# Reading an antibody interface on an L7Ae-family protein

The target is a protein of the ribosomal L7Ae/L30e/S12e/Gadd45 family from Thermohalobacteraceae, possibly a single domain of it.

Target sequence: MKRIYSMLGLGRKAGFIETGGTACELSIKKKKCNLLIIAINASQNTKDKFMSLCKRYKIKYILFGDKELLGKSTGKESISIIAITDKQFTESLIKKLST

Starting antibody Fv: VH: DVQLQESGPSLVKPSQTLSLTCSVTGDSVDDNFWSWIRKFPGNRLEYMGYVRFNGSTYYNPSLKSRISITRDTSKNQYYLDLNSVTTEDTATYYCANGELVYWGQGTLVTVSA VL: DIVLTQSPATLSVTPGNSVSLSCRASQSIHVFLHWYQQKSHESPRLLIKFADERESGIPSRFSGSGSGTDFTLSINSVETEDFGMYFCQQIYNLPLTFGGGTKLEIK

A model of the two together, with the target as the first chain:
Amino acid sequence: MKRIYSMLGLGRKAGFIETGGTACELSIKKKKCNLLIIAINASQNTKDKFMSLCKRYKIKYILFGDKELLGKSTGKESISIIAITDKQFTESLIKKLST
Amino acid sequence: DVQLQESGPSLVKPSQTLSLTCSVTGDSVDDNFWSWIRKFPGNRLEYMGYVRFNGSTYYNPSLKSRISITRDTSKNQYYLDLNSVTTEDTATYYCANGELVYWGQGTLVTVSA
Amino acid sequence: DIVLTQSPATLSVTPGNSVSLSCRASQSIHVFLHWYQQKSHESPRLLIKFADERESGIPSRFSGSGSGTDFTLSINSVETEDFGMYFCQQIYNLPLTFGGGTKLEIK
């Protein structure tokens, strides 16, 4: 679990992630998003919007983490959603989540 | 490996405060969020709440007026305080990481006069 | 709160036979359901996450399925070490909630 948050920080520095509603929505619609991470304590409106978008565009999504921890990991105060846009990085994250 | 261990008294009198400690090894209390869960006689599990790296909390609304979860980063520990207990608070108490993958062994707390 | 209803409450089985355990959610939780095993005097052990993803180190005789409101844990060819309690848990909304459990016991 600690390693996932550290990986997200490295992914941000490498340019492999998008944060924020507008950027994440665009990455989903343009099929650049390989995985969407939604915080467990994200608002119901955020969950509804992004789960519907991911279903429509056939993007994998998971509920993981807390908004403040996701924010800390990526250099922000609080982040409800993270789009992972690099395929190989996505595979590494999914593998780590399964261990 | 992350390991969690509960400690504290096994018997608490009604109206008193139930206080437990979770000792964490293999991870830092500052780098995650940390949960308390309890299991009542009859196998009902209840999620109680969590404390974040920065000390802020989430509490189950069913316990909000009675529960406090705090941490001590220098000891790598976090704590449960449950105020004004009754016999209905008799349960096995578990600490766990935020995603509920790593659990302590559990400690039975009996509330009895 | 999201209520998880597990059935049956007790399931008696002869080792070698296969069983299915049911968990039903009071509203759609998509695939955001985990399964735990808890043996006597032990802490809960995560078996399946996100409805069908087996945790590392869990034997392949355990499998999960379902989405929305109806979920199943299947155990093919039950072994003697499998007896104990099984709980489902939703991770869709706070507070996190658990089912009432199914006790798997020897017939």

The site spans helices, strands and loops. A stretch from target K60 to F64 leads into D66, E68, L69 and K72, flanked by a helix bearing Q44, K47, D48 and M51 and by both ends of the chain. Residues are numbered sequentially along each chain, not by an antibody numbering scheme.

All structures and all changes in binding described here are computed predictions, and none has been checked by experiment. Each trial makes a substitution in the reference, the best design so far, which at first is the starting Fv.

## Trial 1: light-chain F32->V

Q: What happens when a CDR-L1 phenylalanine becomes valine?

A: Predicted affinity rises, and V32 enters the reference. F32 packs against target M51, Y61, I62 and L63, whereas valine keeps only M51 and L63. Meanwhile light-chain F50 gains target L63, and light-chain H30 trades a hydrogen bond to target K55 for one to D48. A smaller nonpolar side chain may let its neighbours settle better.

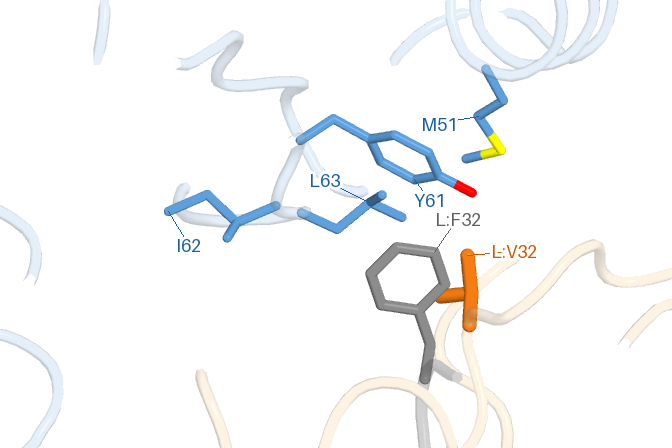
Light-chain F32->V near target M51, Y61, I62 and L63, with the old side chain gray, the new one orange and target residues blue. Here and below, any dashes link polar atoms that lie close in one sampled model; a bond that most other predictions lack is treated as absent in the text.

## Trial 2: light-chain H30->S

Q: How does serine compare with histidine in the same loop?

A: It ranks far worse, so H30 stays. Histidine packs on target M51 and hydrogen-bonds to D48. Serine gives up both for a hydrogen bond to target Y61, and is probably too small to cover the methionine.

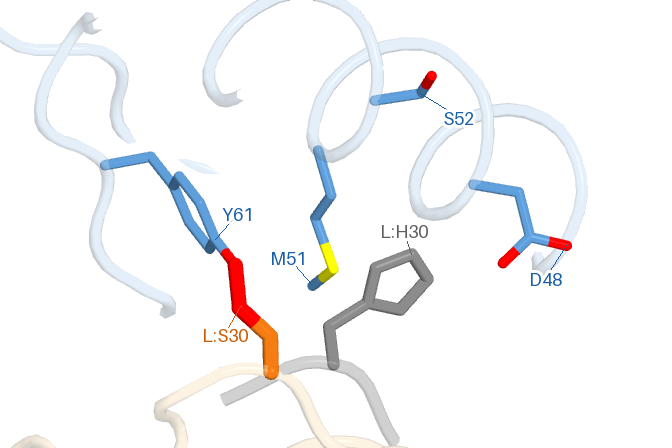
Light-chain H30->S with target D48, M51, S52 and Y61.

## Trial 3: light-chain E55->M

Q: What does methionine do in place of a CDR-L2 glutamate?

A: It is expected to help, and M55 is carried forward. E55 has no steady target contact, while methionine packs on target S98. Next door, light-chain S56 gains a backbone-to-backbone hydrogen bond with target S98 and packs on T99. A flexible, uncharged side chain seems to let this loop lie against the target's C-terminus.

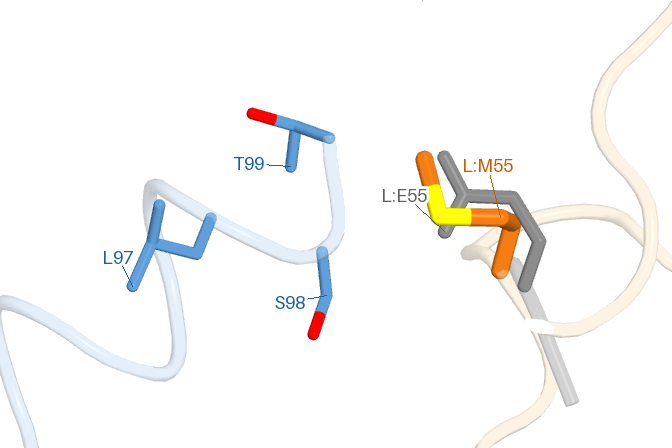
Light-chain E55->M beside target L97, S98 and T99.

## Trial 4: heavy-chain N54->S

Q: What follows from shortening a polar residue in CDR-H2?

A: Predicted affinity holds steady, and the reference keeps N54. Asparagine and serine both hydrogen-bond to target E68, so either donor appears adequate. An added bond from heavy-chain S56 to the same glutamate brings no evident benefit.

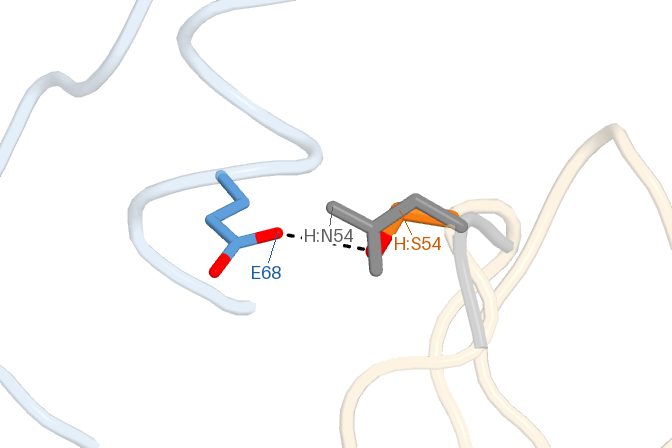
Heavy-chain N54->S next to target E68.

## Trial 5: light-chain N93->T

Q: How does threonine fare in place of a CDR-L3 asparagine?

A: The variant ranks better and becomes the reference. N93 hydrogen-bonds to target K47, while T93 bonds to Q44 instead. The shorter, branched side chain may suit this end of the helix, though the partner swap alone does not explain the gain. A few contacts disappear, including the bond from light-chain H30 to target D48.

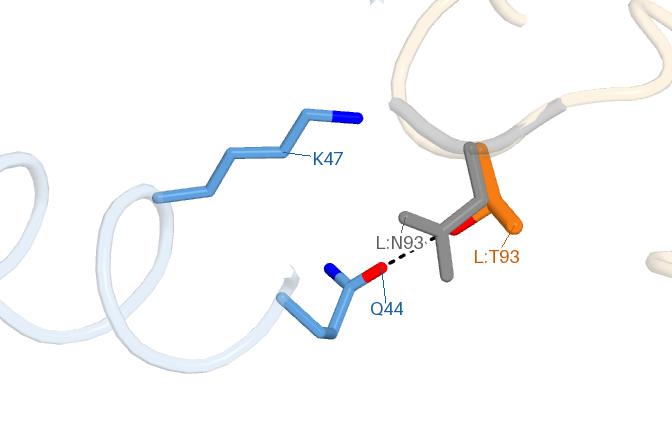
Light-chain N93->T with target Q44 and K47.

## Trial 6: heavy-chain N32->D

Q: What is the effect of adding a negative charge in CDR-H1?

A: The ranking is essentially unchanged, and N32 remains. Both side chains only graze target Y5 and L69, which probably leaves the new charge little to act on.

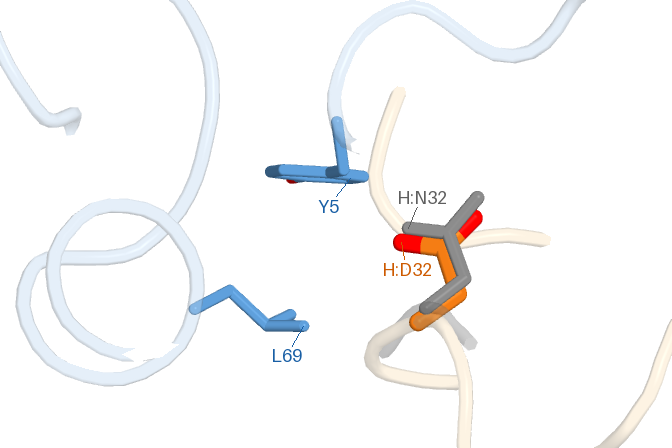
Heavy-chain N32->D near target Y5 and L69.

## Trial 7: heavy-chain R52->T

Q: What happens when a CDR-H2 arginine becomes threonine?

A: Predicted affinity stays about level, so R52 is retained. Arginine packs on target D66 and E68 and forms salt bridges with both. Threonine keeps packing on D66 and hydrogen-bonds to it. New bonds also link heavy-chain Y50 to target N41, heavy-chain S56 to target E68, and heavy-chain E99 to the backbone of target G65. Together these may offset the lost salt bridges.

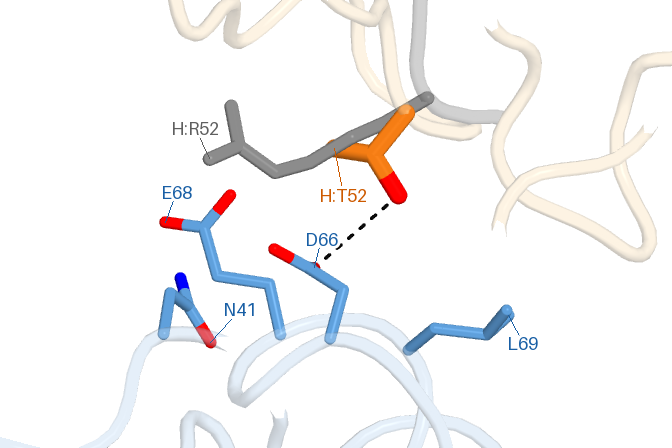
Heavy-chain R52->T among target N41, D66, E68 and L69.

## Trial 8: heavy-chain N54->S

Q: How does this substitution behave now that light-chain T93 is present?

A: Again it ranks about the same and is not adopted. Serine preserves the hydrogen bond to target E68, and heavy-chain S56 adds another, just as before.

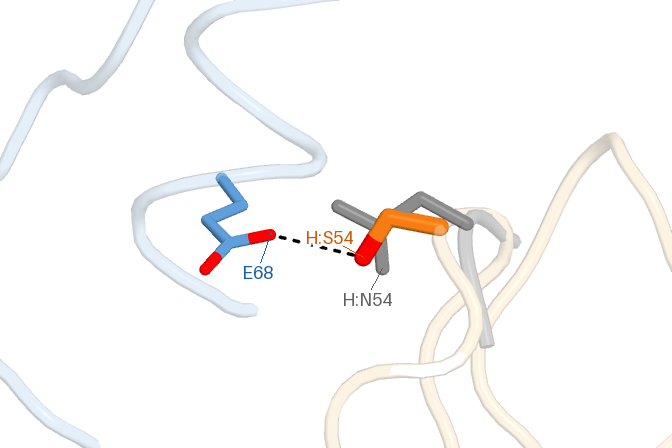
Heavy-chain N54->S beside target E68.

## Trial 9: heavy-chain Y102->W

Q: What does a larger aromatic residue do at the end of CDR-H3?

A: It is expected neither to help nor to hurt, and Y102 stays. Tyrosine only brushes target T99, and tryptophan makes no lasting target contact. The position seems too peripheral for ring size to matter.

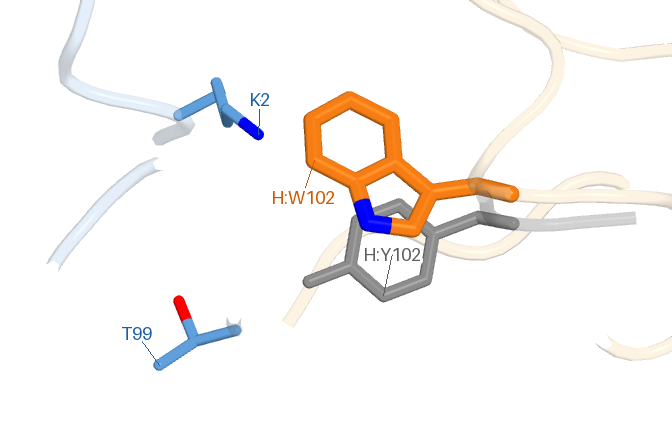
Heavy-chain Y102->W near target K2 and T99.

## Trial 10: light-chain I91->F

Q: How does phenylalanine compare with isoleucine in CDR-L3?

A: Predicted affinity falls, and the reference keeps I91. Isoleucine packs on target L63. Phenylalanine touches both L63 and I40, and contacts are gained elsewhere too, so the contacts do not account for the decline. One possibility is that the rigid ring crowds a space better suited to isoleucine.

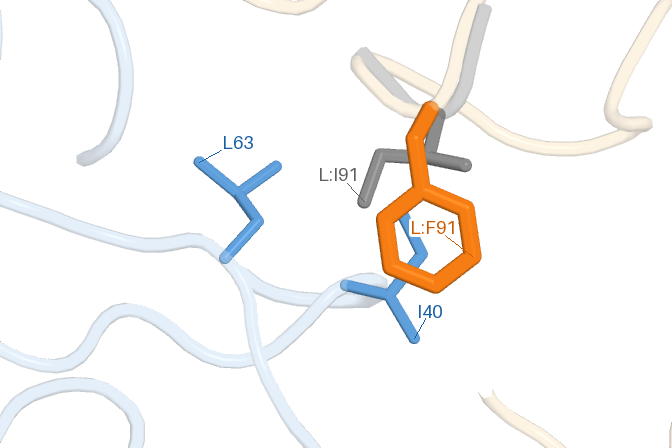
Light-chain I91->F with target I40 and L63.

## Trial 11: heavy-chain D31->E

Q: What comes of lengthening an acidic side chain in CDR-H1?

A: The two designs rank alike, so D31 remains. Aspartate skims target Y5 and L69. Glutamate also comes near target K72 but forms no steady salt bridge, which may be why the extra reach matters little.

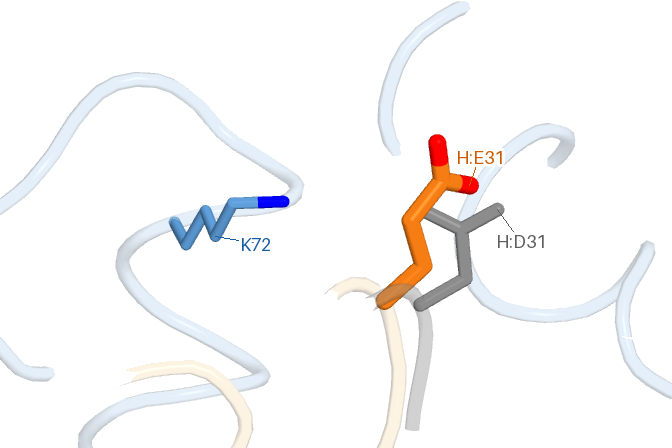
Heavy-chain D31->E near target K72.

## Trial 12: light-chain V32->R

Q: What happens with arginine at this CDR-L1 position?

A: The variant ranks far worse and is set aside. Valine packs on target L63, but with arginine no binding arrangement can be modelled reliably, so its contacts are unknown. A long, charged side chain plausibly fits poorly on this hydrophobic patch, where valine already outranks the bulkier phenylalanine.

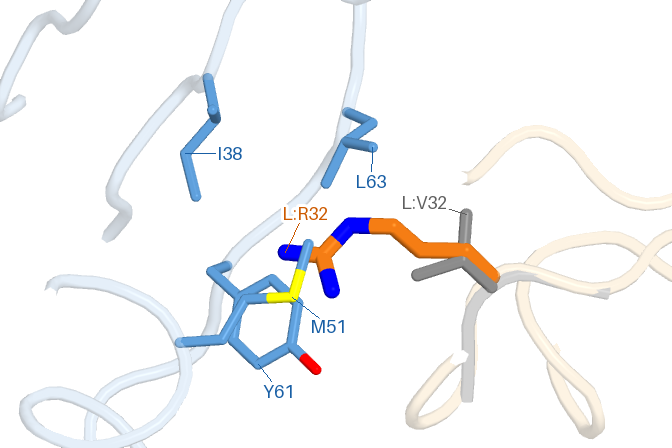
Light-chain V32->R, with the variant laid onto the earlier design's pose near target I38, M51, Y61 and L63.

## Trial 13: heavy-chain R52->F

Q: How does an aromatic ring fare in place of this CDR-H2 arginine?

A: Predicted affinity falls sharply, and R52 stays. The salt bridges to target D66 and E68 give way to packing on M1, G65, D66 and L69. The antibody shifts, and CDR-H1 loses bonds to target R3 and K72 while gaining others to M1 and K2. Since threonine is tolerated, lost charge alone is an unlikely cause. More likely, a bulky ring with no hydrogen-bond donor suits the acidic D66 poorly.

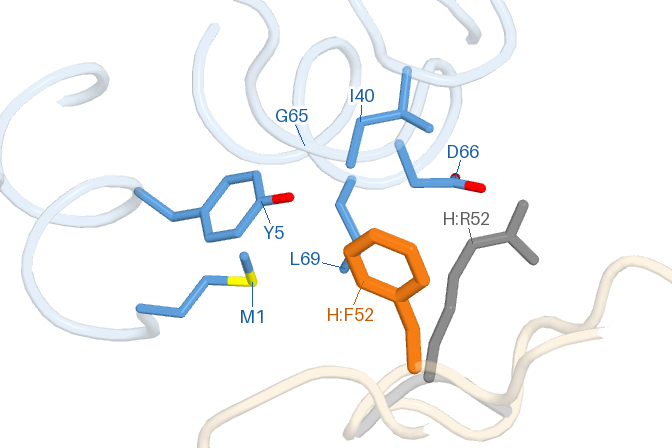
Heavy-chain R52->F, with the old binder laid onto the new pose among target M1, Y5, I40, G65, D66 and L69.

## Trial 14: light-chain M55->E

Q: What does restoring the original glutamate do in the present reference?

A: It is expected to hurt, so M55 is kept. Packing on target S98 vanishes, as does the backbone bond between light-chain S56 and that residue. This mirrors trial 3 and supports the idea that methionine helps hold the target's C-terminus.

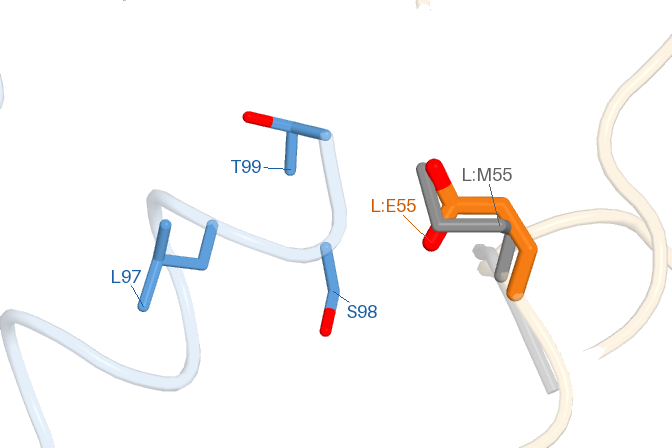
Light-chain M55->E beside target L97, S98 and T99.

## Trial 15: light-chain Y92->W

Q: What follows when a CDR-L3 tyrosine becomes tryptophan?

A: Predicted affinity hardly moves, and Y92 remains. Tyrosine hydrogen-bonds to target Q44 and D48 and packs on Q44 and M51. Tryptophan loses those bonds but packs on K47, M51 and L63. Both bond to target K47 through their own backbone. Broader packing may compensate for the missing polar contacts.

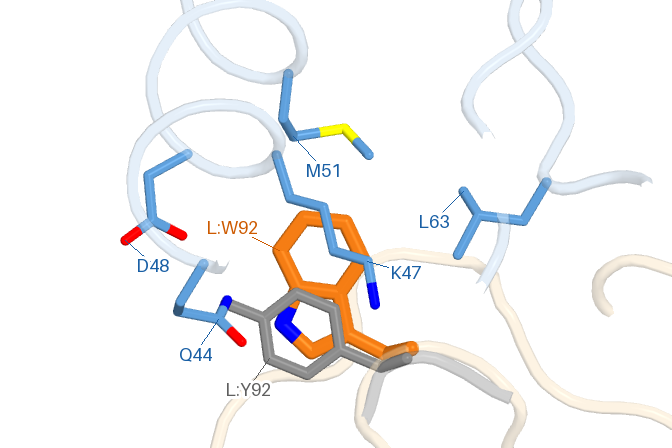
Light-chain Y92->W with target Q44, K47, D48, M51 and L63.

## Trial 16: heavy-chain F33->Y

Q: What is the effect of adding a hydroxyl to this CDR-H1 ring?

A: The ranking is much the same, and F33 stays. Both rings pack on target I40, G65 and D66, and tyrosine also reaches L69. The hydroxyl finds no hydrogen-bond partner on the target, so the shared ring probably does the work.

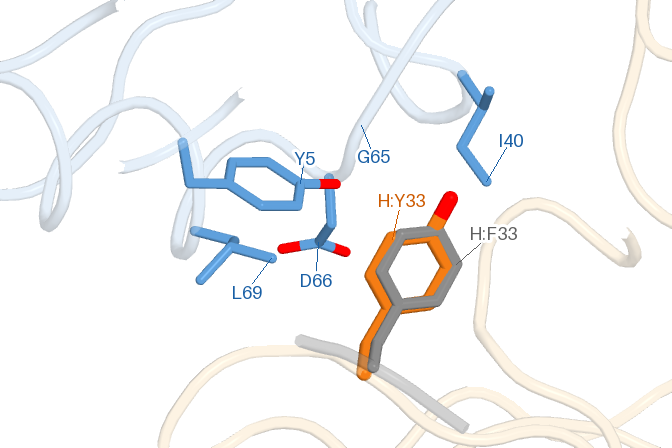
Heavy-chain F33->Y among target Y5, I40, G65, D66 and L69.

## Trial 17: heavy-chain E99->K

Q: What happens when a charge in CDR-H3 is reversed?

A: The design ranks far worse, and E99 is retained. Glutamate packs on target F64, while the lysine variant yields no trustworthy model of the complex. That lone contact does not explain so large a drop. In some other models E99 accepts a hydrogen bond from target Y5 or the G65 backbone, a role lysine's side chain could not fill.

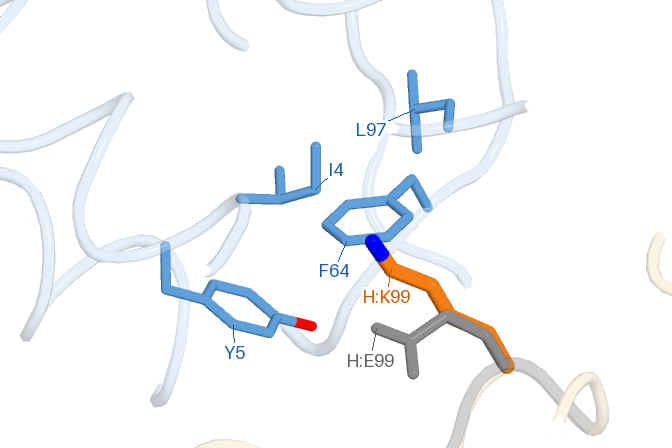
Heavy-chain E99->K, with the variant laid onto the earlier design's pose near target I4, Y5, F64 and L97.

## Trial 18: heavy-chain F53->L

Q: How does leucine compare with phenylalanine in CDR-H2?

A: Predicted affinity falls, so F53 stays. The ring lies across target E68, L69 and K72, whereas leucine reaches only L69 and K72. The bond from the heavy-chain D30 backbone to target K72 is also lost, along with some packing by heavy-chain F33 and Y50. A broad, flat side chain appears to steady this region.

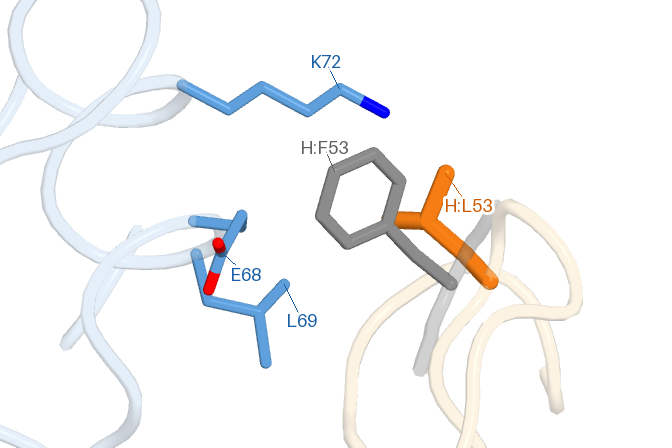
Heavy-chain F53->L against target E68, L69 and K72.

## The resulting design

The best design is the reference established in trial 5. It carries light-chain F32->V/E55->M/N93->T and an unchanged heavy chain. It ranks far better than the start, and its interface is predicted with confidence.

Final sequence: VH: DVQLQESGPSLVKPSQTLSLTCSVTGDSVDDNFWSWIRKFPGNRLEYMGYVRFNGSTYYNPSLKSRISITRDTSKNQYYLDLNSVTTEDTATYYCANGELVYWGQGTLVTVSA VL: DIVLTQSPATLSVTPGNSVSLSCRASQSIHVVLHWYQQKSHESPRLLIKFADERMSGIPSRFSGSGSGTDFTLSINSVETEDFGMYFCQQIYTLPLTFGGGTKLEIK

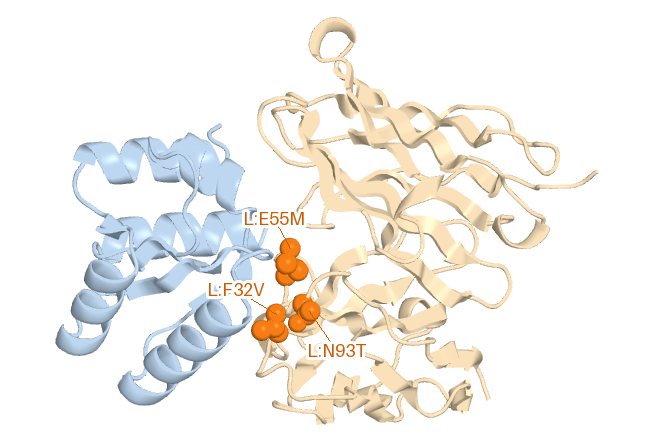
The whole final complex, with the target pale blue, the binder pale orange and side chains that differ from the start as orange spheres.

## What this target wants from a binder

Around target M51 and L63, the predictions favor nonpolar side chains of modest size: valine at light-chain 32 and isoleucine at 91. Beside them, light-chain 30 does better with histidine than serine, and 92 accepts tyrosine or tryptophan. Threonine is preferred to asparagine at light-chain 93, facing target Q44, and methionine to glutamate at light-chain 55, against target S98.

At the acidic target D66 and E68, the models favor hydrogen-bond donors: arginine or threonine at heavy-chain 52, and asparagine or serine at 54. Aromatic rings suit heavy-chain 33 and 53, and glutamate is worth keeping at heavy-chain 99, beside target F64. Heavy-chain 31, 32 and 102 make little contact and tolerate the conservative substitutions tried.

The predictions argue most strongly against arginine at light-chain 32, serine at light-chain 30, phenylalanine at heavy-chain 52 and lysine at heavy-chain 99. They also disfavor phenylalanine at light-chain 91 and leucine at heavy-chain 53. Across the site, a side chain's fit appears to matter more than how many residues it touches.